# A nanobody against a sedge NADH dehydrogenase

The target was an NADH dehydrogenase from Cyperoideae, possibly a single domain of it: MAWRGNLSKGIKELRFLFCQTSPASSQTRDFVIKNYADLKTKNPKLPILIRECSGVEPQIWARYDMGVERCVRLDGLTAEQINAKLEEMAKAG

The starting binder was a nanobody: QVQLVESGGGLVQAGGSLRLSCAASGFTFPIDYMAWYRQAPGKEREWVAAILVSSGYTKYADSVKGRFTISRDNAKNTVYLQMNSLKPEDTAVYYCYVISDDGYWGQGTQVTVSA

The site centered on a helical stretch of the target carrying Arg29, Asp30, Val32, Ile33, Lys34, Tyr36, Ala37 and Lys40. Beside it lay strand residues Phe18, Ile50 and Glu52, and loop residues Gln20 and Thr21. Numbering is sequential along each chain, with no antibody scheme applied.

All structures and effects on binding described here were computed, not measured. Each round mutated the reference, meaning the best nanobody so far, and was compared with it.

## The loops around the helix

Round 1 changed tyrosine 57 to glutamate in CDR2, and the variant was predicted to come out far behind the reference. The tyrosine had rested against target Arg29 and Ile33 and hydrogen-bonded to Asp30. The variant could not be placed reliably on the target, but trading a ring for a negative charge beside an aspartate was a plausible cause.

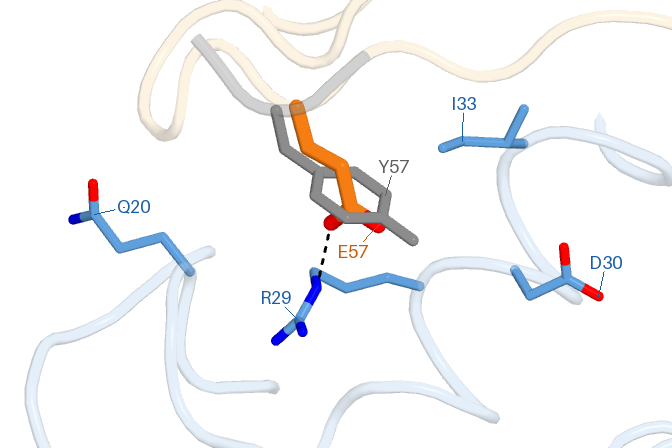
Tyrosine 57 to glutamate near target Arg29, Asp30 and Ile33, with the old side chain gray, the new one orange and target residues blue. Throughout, dashed lines are the polar contacts of just the one model drawn; only those that persist from model to model count as bonds in the text.

Round 2 combined aspartate 32 to methionine in CDR1 with isoleucine 99 to lysine in CDR3, which greatly weakened predicted binding. Binder Asp32 had only grazed target Ile50, while binder Ile99 had packed against target Tyr36 and Ile50. No dependable pose emerged. A lysine may have suited that nonpolar patch poorly, though the two mutations could not be separated.

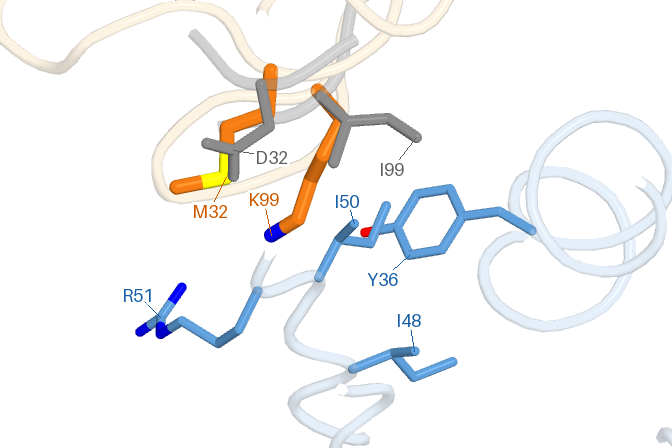
Aspartate 32 to methionine and isoleucine 99 to lysine, with target Tyr36 and Ile50.

Round 3 took leucine 52 to tyrosine in CDR2, and modelled binding improved. The leucine had touched target Arg29, Ile33 and Glu52. The tyrosine kept Arg29 and Ile33, left Glu52, reached Phe18 and hydrogen-bonded to the Arg29 backbone. A longer aromatic side chain with a polar tip apparently fitted better between helix and strand, even though framework Tyr37 lost touch with target Ala37. This variant became the reference.

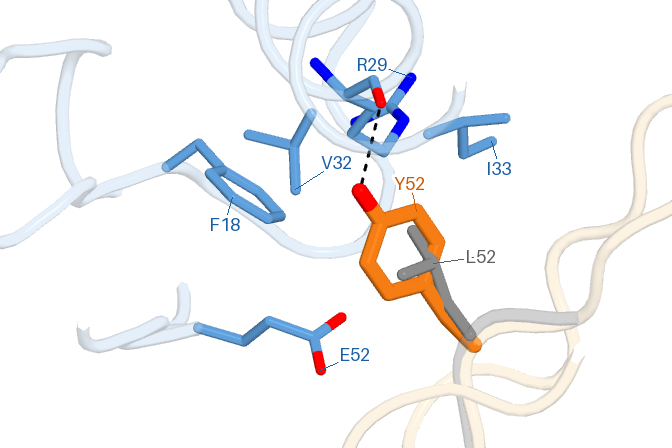
Leucine 52 to tyrosine among target Phe18, Arg29, Ile33 and Glu52.

## CDR3 at Lys40 and CDR2 at Asp30

Round 4 changed aspartate 102 to glycine in CDR3, which was predicted to disfavor complex formation. The aspartate's salt bridge with target Lys40 vanished, and the glycine only brushed Tyr36 and Lys40. Binder Tyr52 picked up target Glu52, but that seemed poor compensation for the lost charge pair.

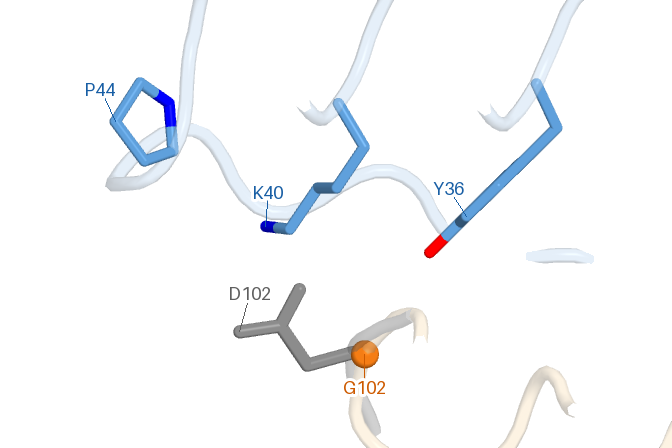
Aspartate 102 to glycine beside target Tyr36 and Lys40.

Round 5 paired aspartate 102 to glutamate with glycine 103 to asparagine, severely compromising computed affinity. In the reference, binder Asp102 bridged to target Lys40 and Gly103 scarcely met target Tyr36. The variant had no trustworthy pose, so the cause remained open, but keeping a negative charge at 102 was not sufficient in this combination.

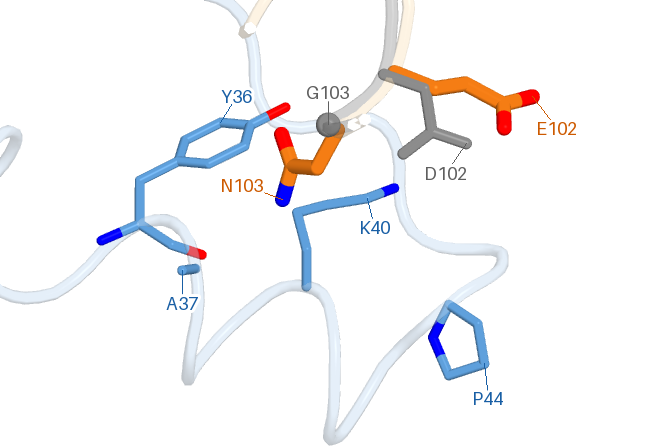
Aspartate 102 to glutamate and glycine 103 to asparagine, overlaid on the earlier design's pose near target Tyr36 and Lys40.

In round 6, tyrosine 57 to methionine sent predicted affinity down. The methionine lay against target Thr21 and Arg29, giving up the tyrosine's contact with Ile33 and its hydrogen bond to Asp30. Binder Tyr52 again gained target Glu52. A flexible nonpolar chain apparently could not stand in for a ring bearing a hydroxyl.

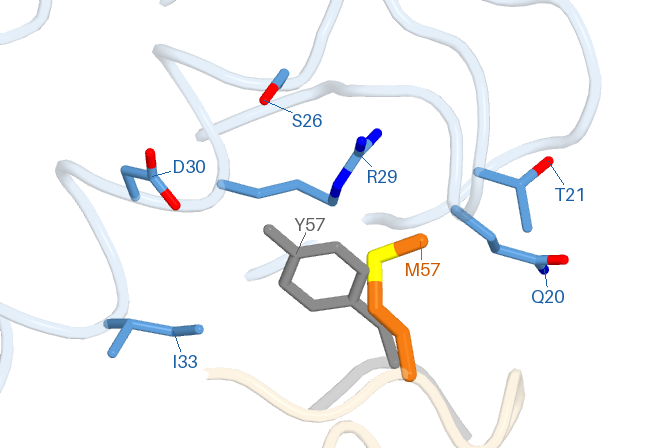
Tyrosine 57 to methionine, with target Thr21, Arg29, Asp30 and Ile33.

## CDR1 between strand and helix

Round 7 introduced aspartate 32 to isoleucine and glycine 103 to aspartate, and the pair was expected to come out ahead of the reference. Binder Ile32 packed on target Ile50, as the aspartate had come to do in the reference, but now with matching nonpolar chemistry. Binder Asp103 settled against target Tyr36 and Lys40, where glycine had offered almost nothing. Meanwhile, binder Tyr97 let go of target Tyr36, and binder Ile99 of target Ile50. Either mutation could have helped, and both were carried forward.

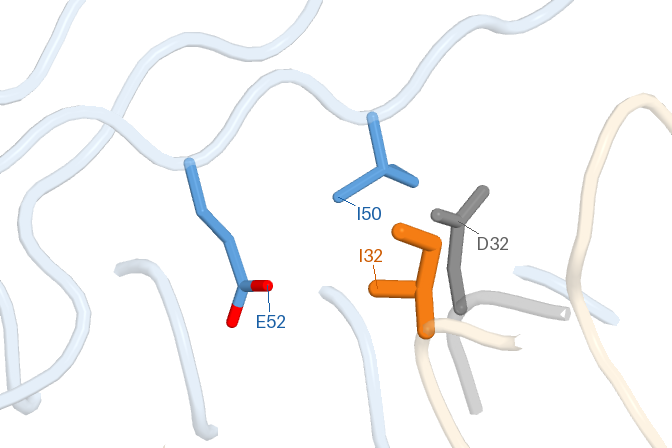
Aspartate 32 to isoleucine beside target Ile50 and Glu52.

Round 8 changed isoleucine 32 to glutamate, which sharply weakened predicted binding. Packing on target Ile50 gave way to a carboxylate close to target Glu52, suggesting repulsion. Binder Tyr33 lost its hydrogen bond to the target Ile33 backbone, and framework Trp47 lost target Lys34. New contacts, including those from binder Tyr52 and Ser55 to target Glu52, did not make up the difference.

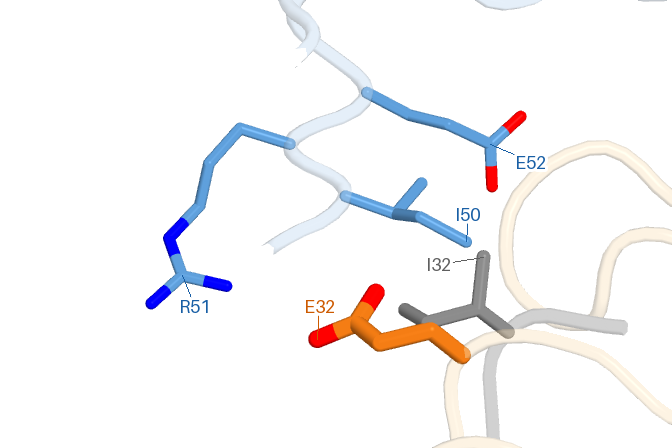
Isoleucine 32 to glutamate, with target Ile50, Arg51 and Glu52.

Round 9 combined tyrosine 33 to phenylalanine with alanine 50 to isoleucine, leaving modelled binding badly impaired. The phenylalanine packed broadly on target Val32, Ile33, Tyr36 and Ile50, but lacked the hydroxyl that had bonded to the Ile33 backbone. Binder Ala50 had sat against target Ile33, whereas its replacement only skimmed target Tyr36 and Ala37. Contacts shifted elsewhere too, and binder Tyr57 lost its bond to target Asp30. The extra bulk at 50 may have displaced the nanobody, although neither mutation was tested alone.

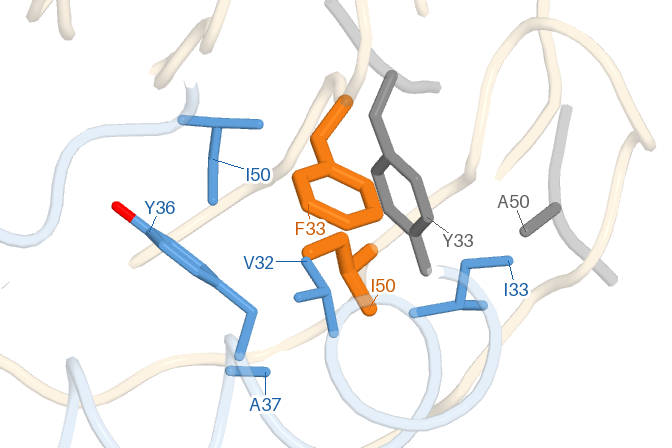
Tyrosine 33 to phenylalanine and alanine 50 to isoleucine, with target Val32, Ile33, Tyr36, Ala37 and Ile50.

Round 10 made tyrosine 33 to glycine together with isoleucine 99 to threonine, and the model indicated that this disfavored the complex. The glycine made no lasting contact where the tyrosine had engaged target Ile33, and framework Trp47 also slipped off that residue. Binder Thr99 kept the isoleucine's contact with target Tyr36. Thinner packing along the helix was a possible explanation, with either mutation contributing.

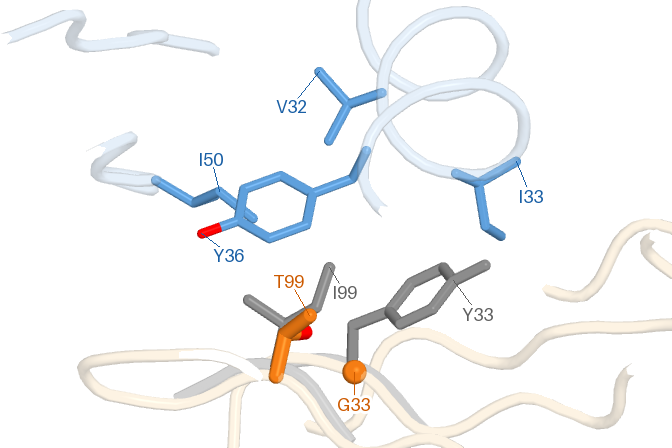
Tyrosine 33 to glycine and isoleucine 99 to threonine near target Ile33 and Tyr36.

## The CDR2 turn and the other loop contacts

Round 11 changed serine 55 to aspartate in CDR2, which essentially spared predicted affinity. The side chain exchanged contact with target Gln20 for a salt bridge with Arg29, and binder Ser54 engaged both of those residues. Binder Tyr33 gained target Val32 but lost its backbone hydrogen bond. Gains and losses may have cancelled, and the reference kept its serine.

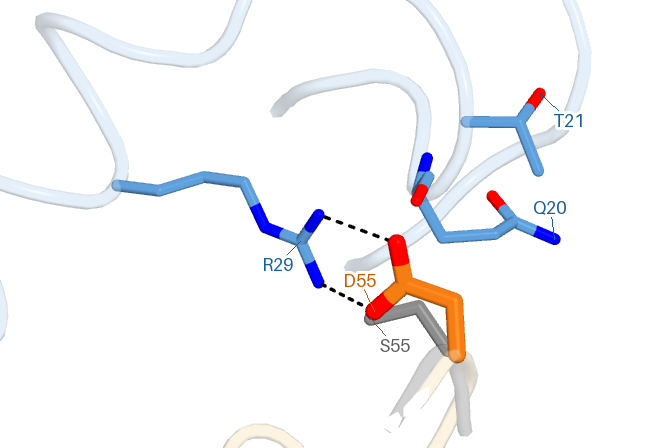
Serine 55 to aspartate beside target Gln20, Thr21 and Arg29.

In round 12, tyrosine 33 to glutamate with tyrosine 57 to glycine drove computed affinity steeply down. Both tyrosines had packed on target Ile33, with binder Tyr33 bonding to its backbone and Tyr57 to target Asp30. No reliable pose was found. The loss of Tyr57 fitted earlier rounds, while the glutamate's share was unknown.

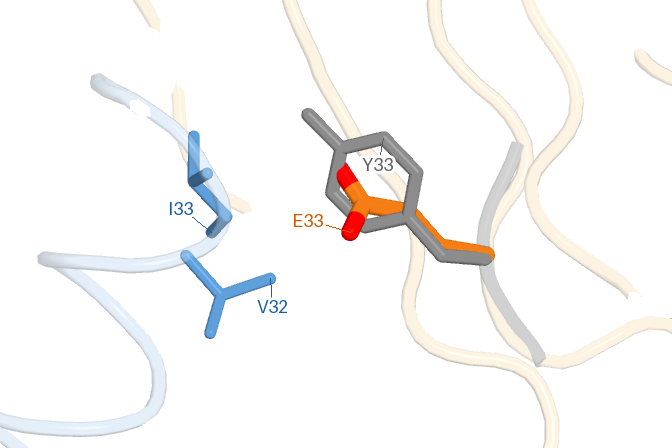
Tyrosine 33 to glutamate, overlaid on the earlier design's pose near target Val32 and Ile33.

Round 13 combined isoleucine 32 to aspartate with serine 54 to alanine, a variant predicted to fall far behind the reference. The aspartate only grazed target Ile50, Arg51 and Glu52, in place of firm packing on Ile50. At binder position 54, faint contact with target Gln20 and Glu52 shrank to Glu52 alone. Binder Asp103 lost target Tyr36, while Ser55 gained a bond to target Glu52 and Ile99 regained target Ile50. The result agreed with round 8 in arguing against an acid at 32, though the alanine might have contributed.

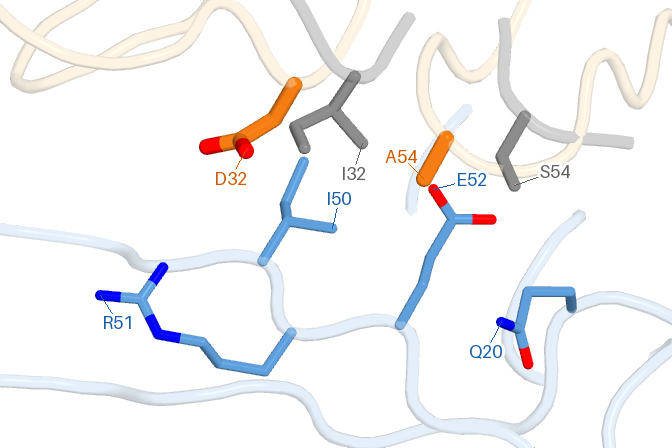
Isoleucine 32 to aspartate and serine 54 to alanine, with target Gln20, Ile50 and Glu52.

Round 14 changed aspartate 102 to leucine and aspartate 103 to leucine, greatly weakening expected binding. The first had formed the salt bridge with target Lys40, and the second had lain against Tyr36 and Lys40. The model could not settle on a pose. Removing both acids presumably left that lysine without a partner.

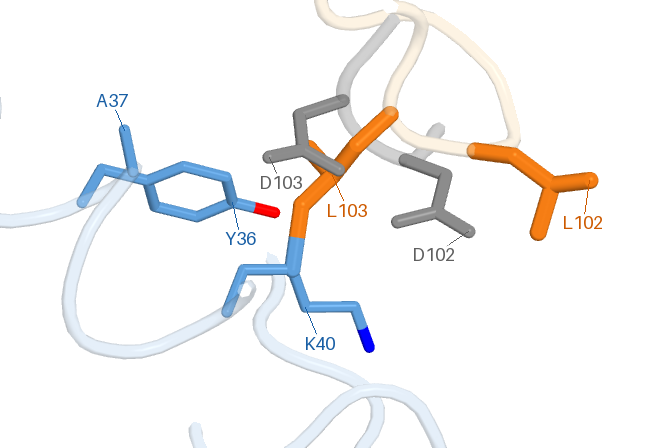
Aspartate 102 to leucine and aspartate 103 to leucine near target Tyr36 and Lys40.

Round 15 took serine 54 to aspartate, and predicted binding was heavily impaired. The serine had made only glancing contact with target Gln20 and Glu52, but the aspartate brought a like charge close to Glu52. Repulsion was the likely cause. The same substitution had been tolerated one residue along, where it could pair with target Arg29.

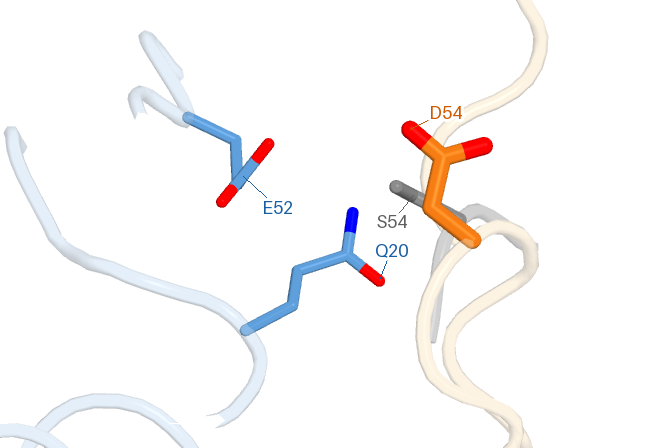
Serine 54 to aspartate beside target Gln20 and Glu52.

## Aromatic positions along the helix

Round 16 changed tyrosine 97 to histidine in CDR3, which was predicted to leave complex formation about unaffected. The histidine kept the contact with target Ala37 and added Tyr36. A smaller ring seemed adequate here, but the reference retained tyrosine.

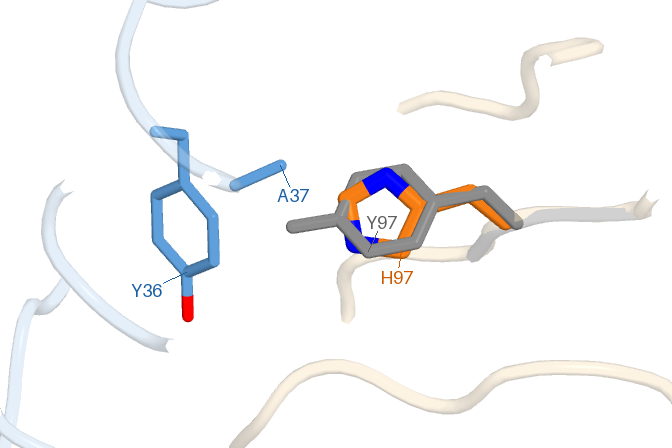
Tyrosine 97 to histidine against target Tyr36 and Ala37.

Round 17 applied tyrosine 57 to methionine to the current reference, and it compromised computed affinity. The methionine touched only target Arg29, abandoning Ile33 and the hydrogen bond to Asp30. Neighboring binder Lys59 also stopped packing on Asp30. The preference for tyrosine thus held in both backgrounds.

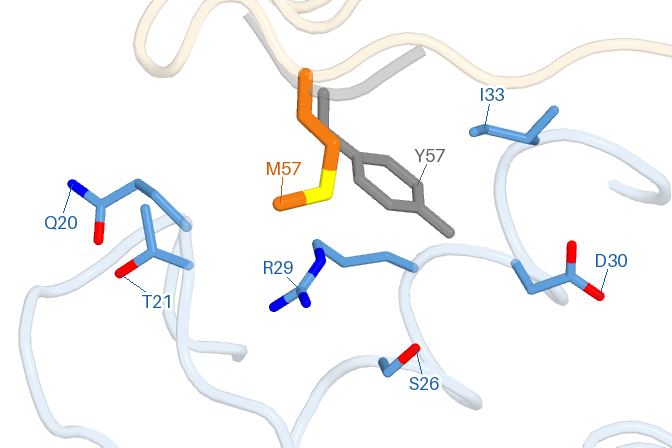
Tyrosine 57 to methionine, with target Arg29, Asp30 and Ile33.

In round 18, tyrosine 97 to tryptophan sent predicted affinity sharply down. Like histidine, tryptophan kept target Ala37 and added Tyr36, but this time distant contacts rearranged. Binder Tyr33 ceded its bond with the target Ile33 backbone to framework Tyr37, Ser55 left target Gln20, and Tyr57 lost its bond to target Asp30. The larger ring probably shifted the nanobody at the expense of CDR2.

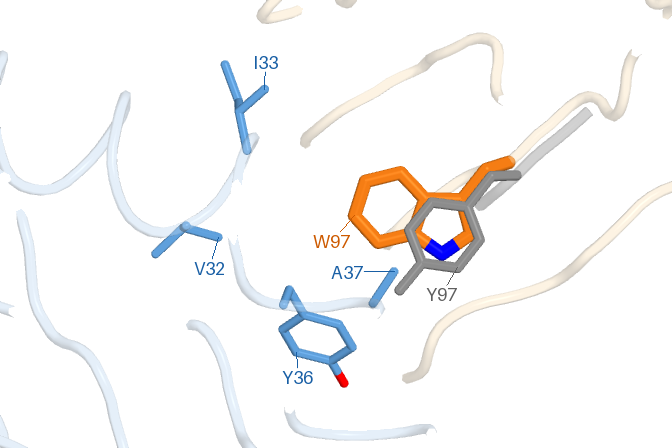
Tyrosine 97 to tryptophan, with target Ile33, Tyr36 and Ala37.

Round 19 changed tyrosine 33 to asparagine, and the variant was predicted to come out ahead of the reference. The asparagine only brushed target Val32 and Ile33, giving up the tyrosine's packing and backbone hydrogen bond, while binder Tyr97 gained a bond to the target Ala37 backbone. The contacts did not fully explain the gain. A smaller residue may have let the nanobody seat better, though the variants with glycine or glutamate here, each carrying another mutation, had fared worse. The asparagine was kept.

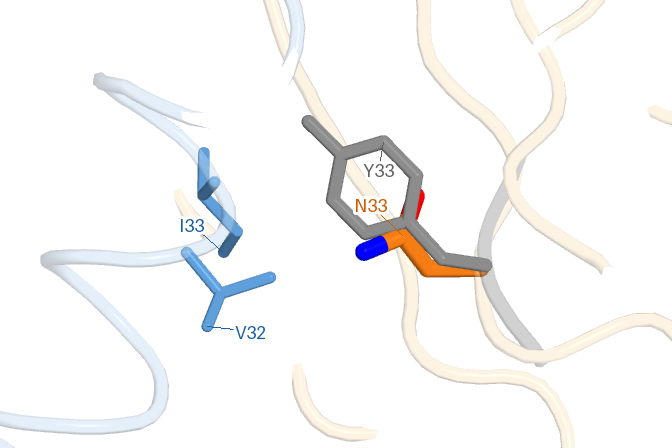
Tyrosine 33 to asparagine beside target Val32 and Ile33.

## The assembled interface

The best design carried aspartate 32 to isoleucine, tyrosine 33 to asparagine, leucine 52 to tyrosine and glycine 103 to aspartate. Its interface was modelled with confidence, and it was predicted to bind far better than the starting nanobody.

Its sequence was: QVQLVESGGGLVQAGGSLRLSCAASGFTFPIINMAWYRQAPGKEREWVAAIYVSSGYTKYADSVKGRFTISRDNAKNTVYLQMNSLKPEDTAVYYCYVISDDDYWGQGTQVTVSA

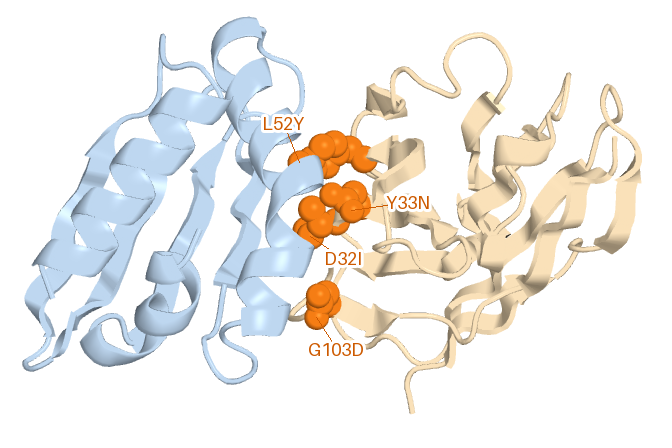
The whole final complex, with the target pale blue, the binder pale orange and side chains that differ from the start as orange spheres.

The predictions favored covering target Ile33 with binder Trp47, Ala50 and Tyr52, the last also reaching target Phe18 and the Arg29 backbone. At target Asp30, they favored a hydrogen bond from binder Tyr57, alongside a salt bridge from Lys59, which was never varied. Target Lys40 was best met by aspartate at 102, with another at 103 in the best design. Nonpolar side chains, binder Ile32 and Ile99, suited target Ile50 and Tyr36 respectively. Binder position 97 took tyrosine or histidine against target Ala37, and position 33 did best with a modest, neutral asparagine.

The predictions argued against acids at binder positions 32 and 54 near target Glu52, against replacing Tyr57 or Asp102, and against tryptophan at 97. Extra bulk at 50 and a charge at 99 were also suspect, though each was seen only alongside another mutation.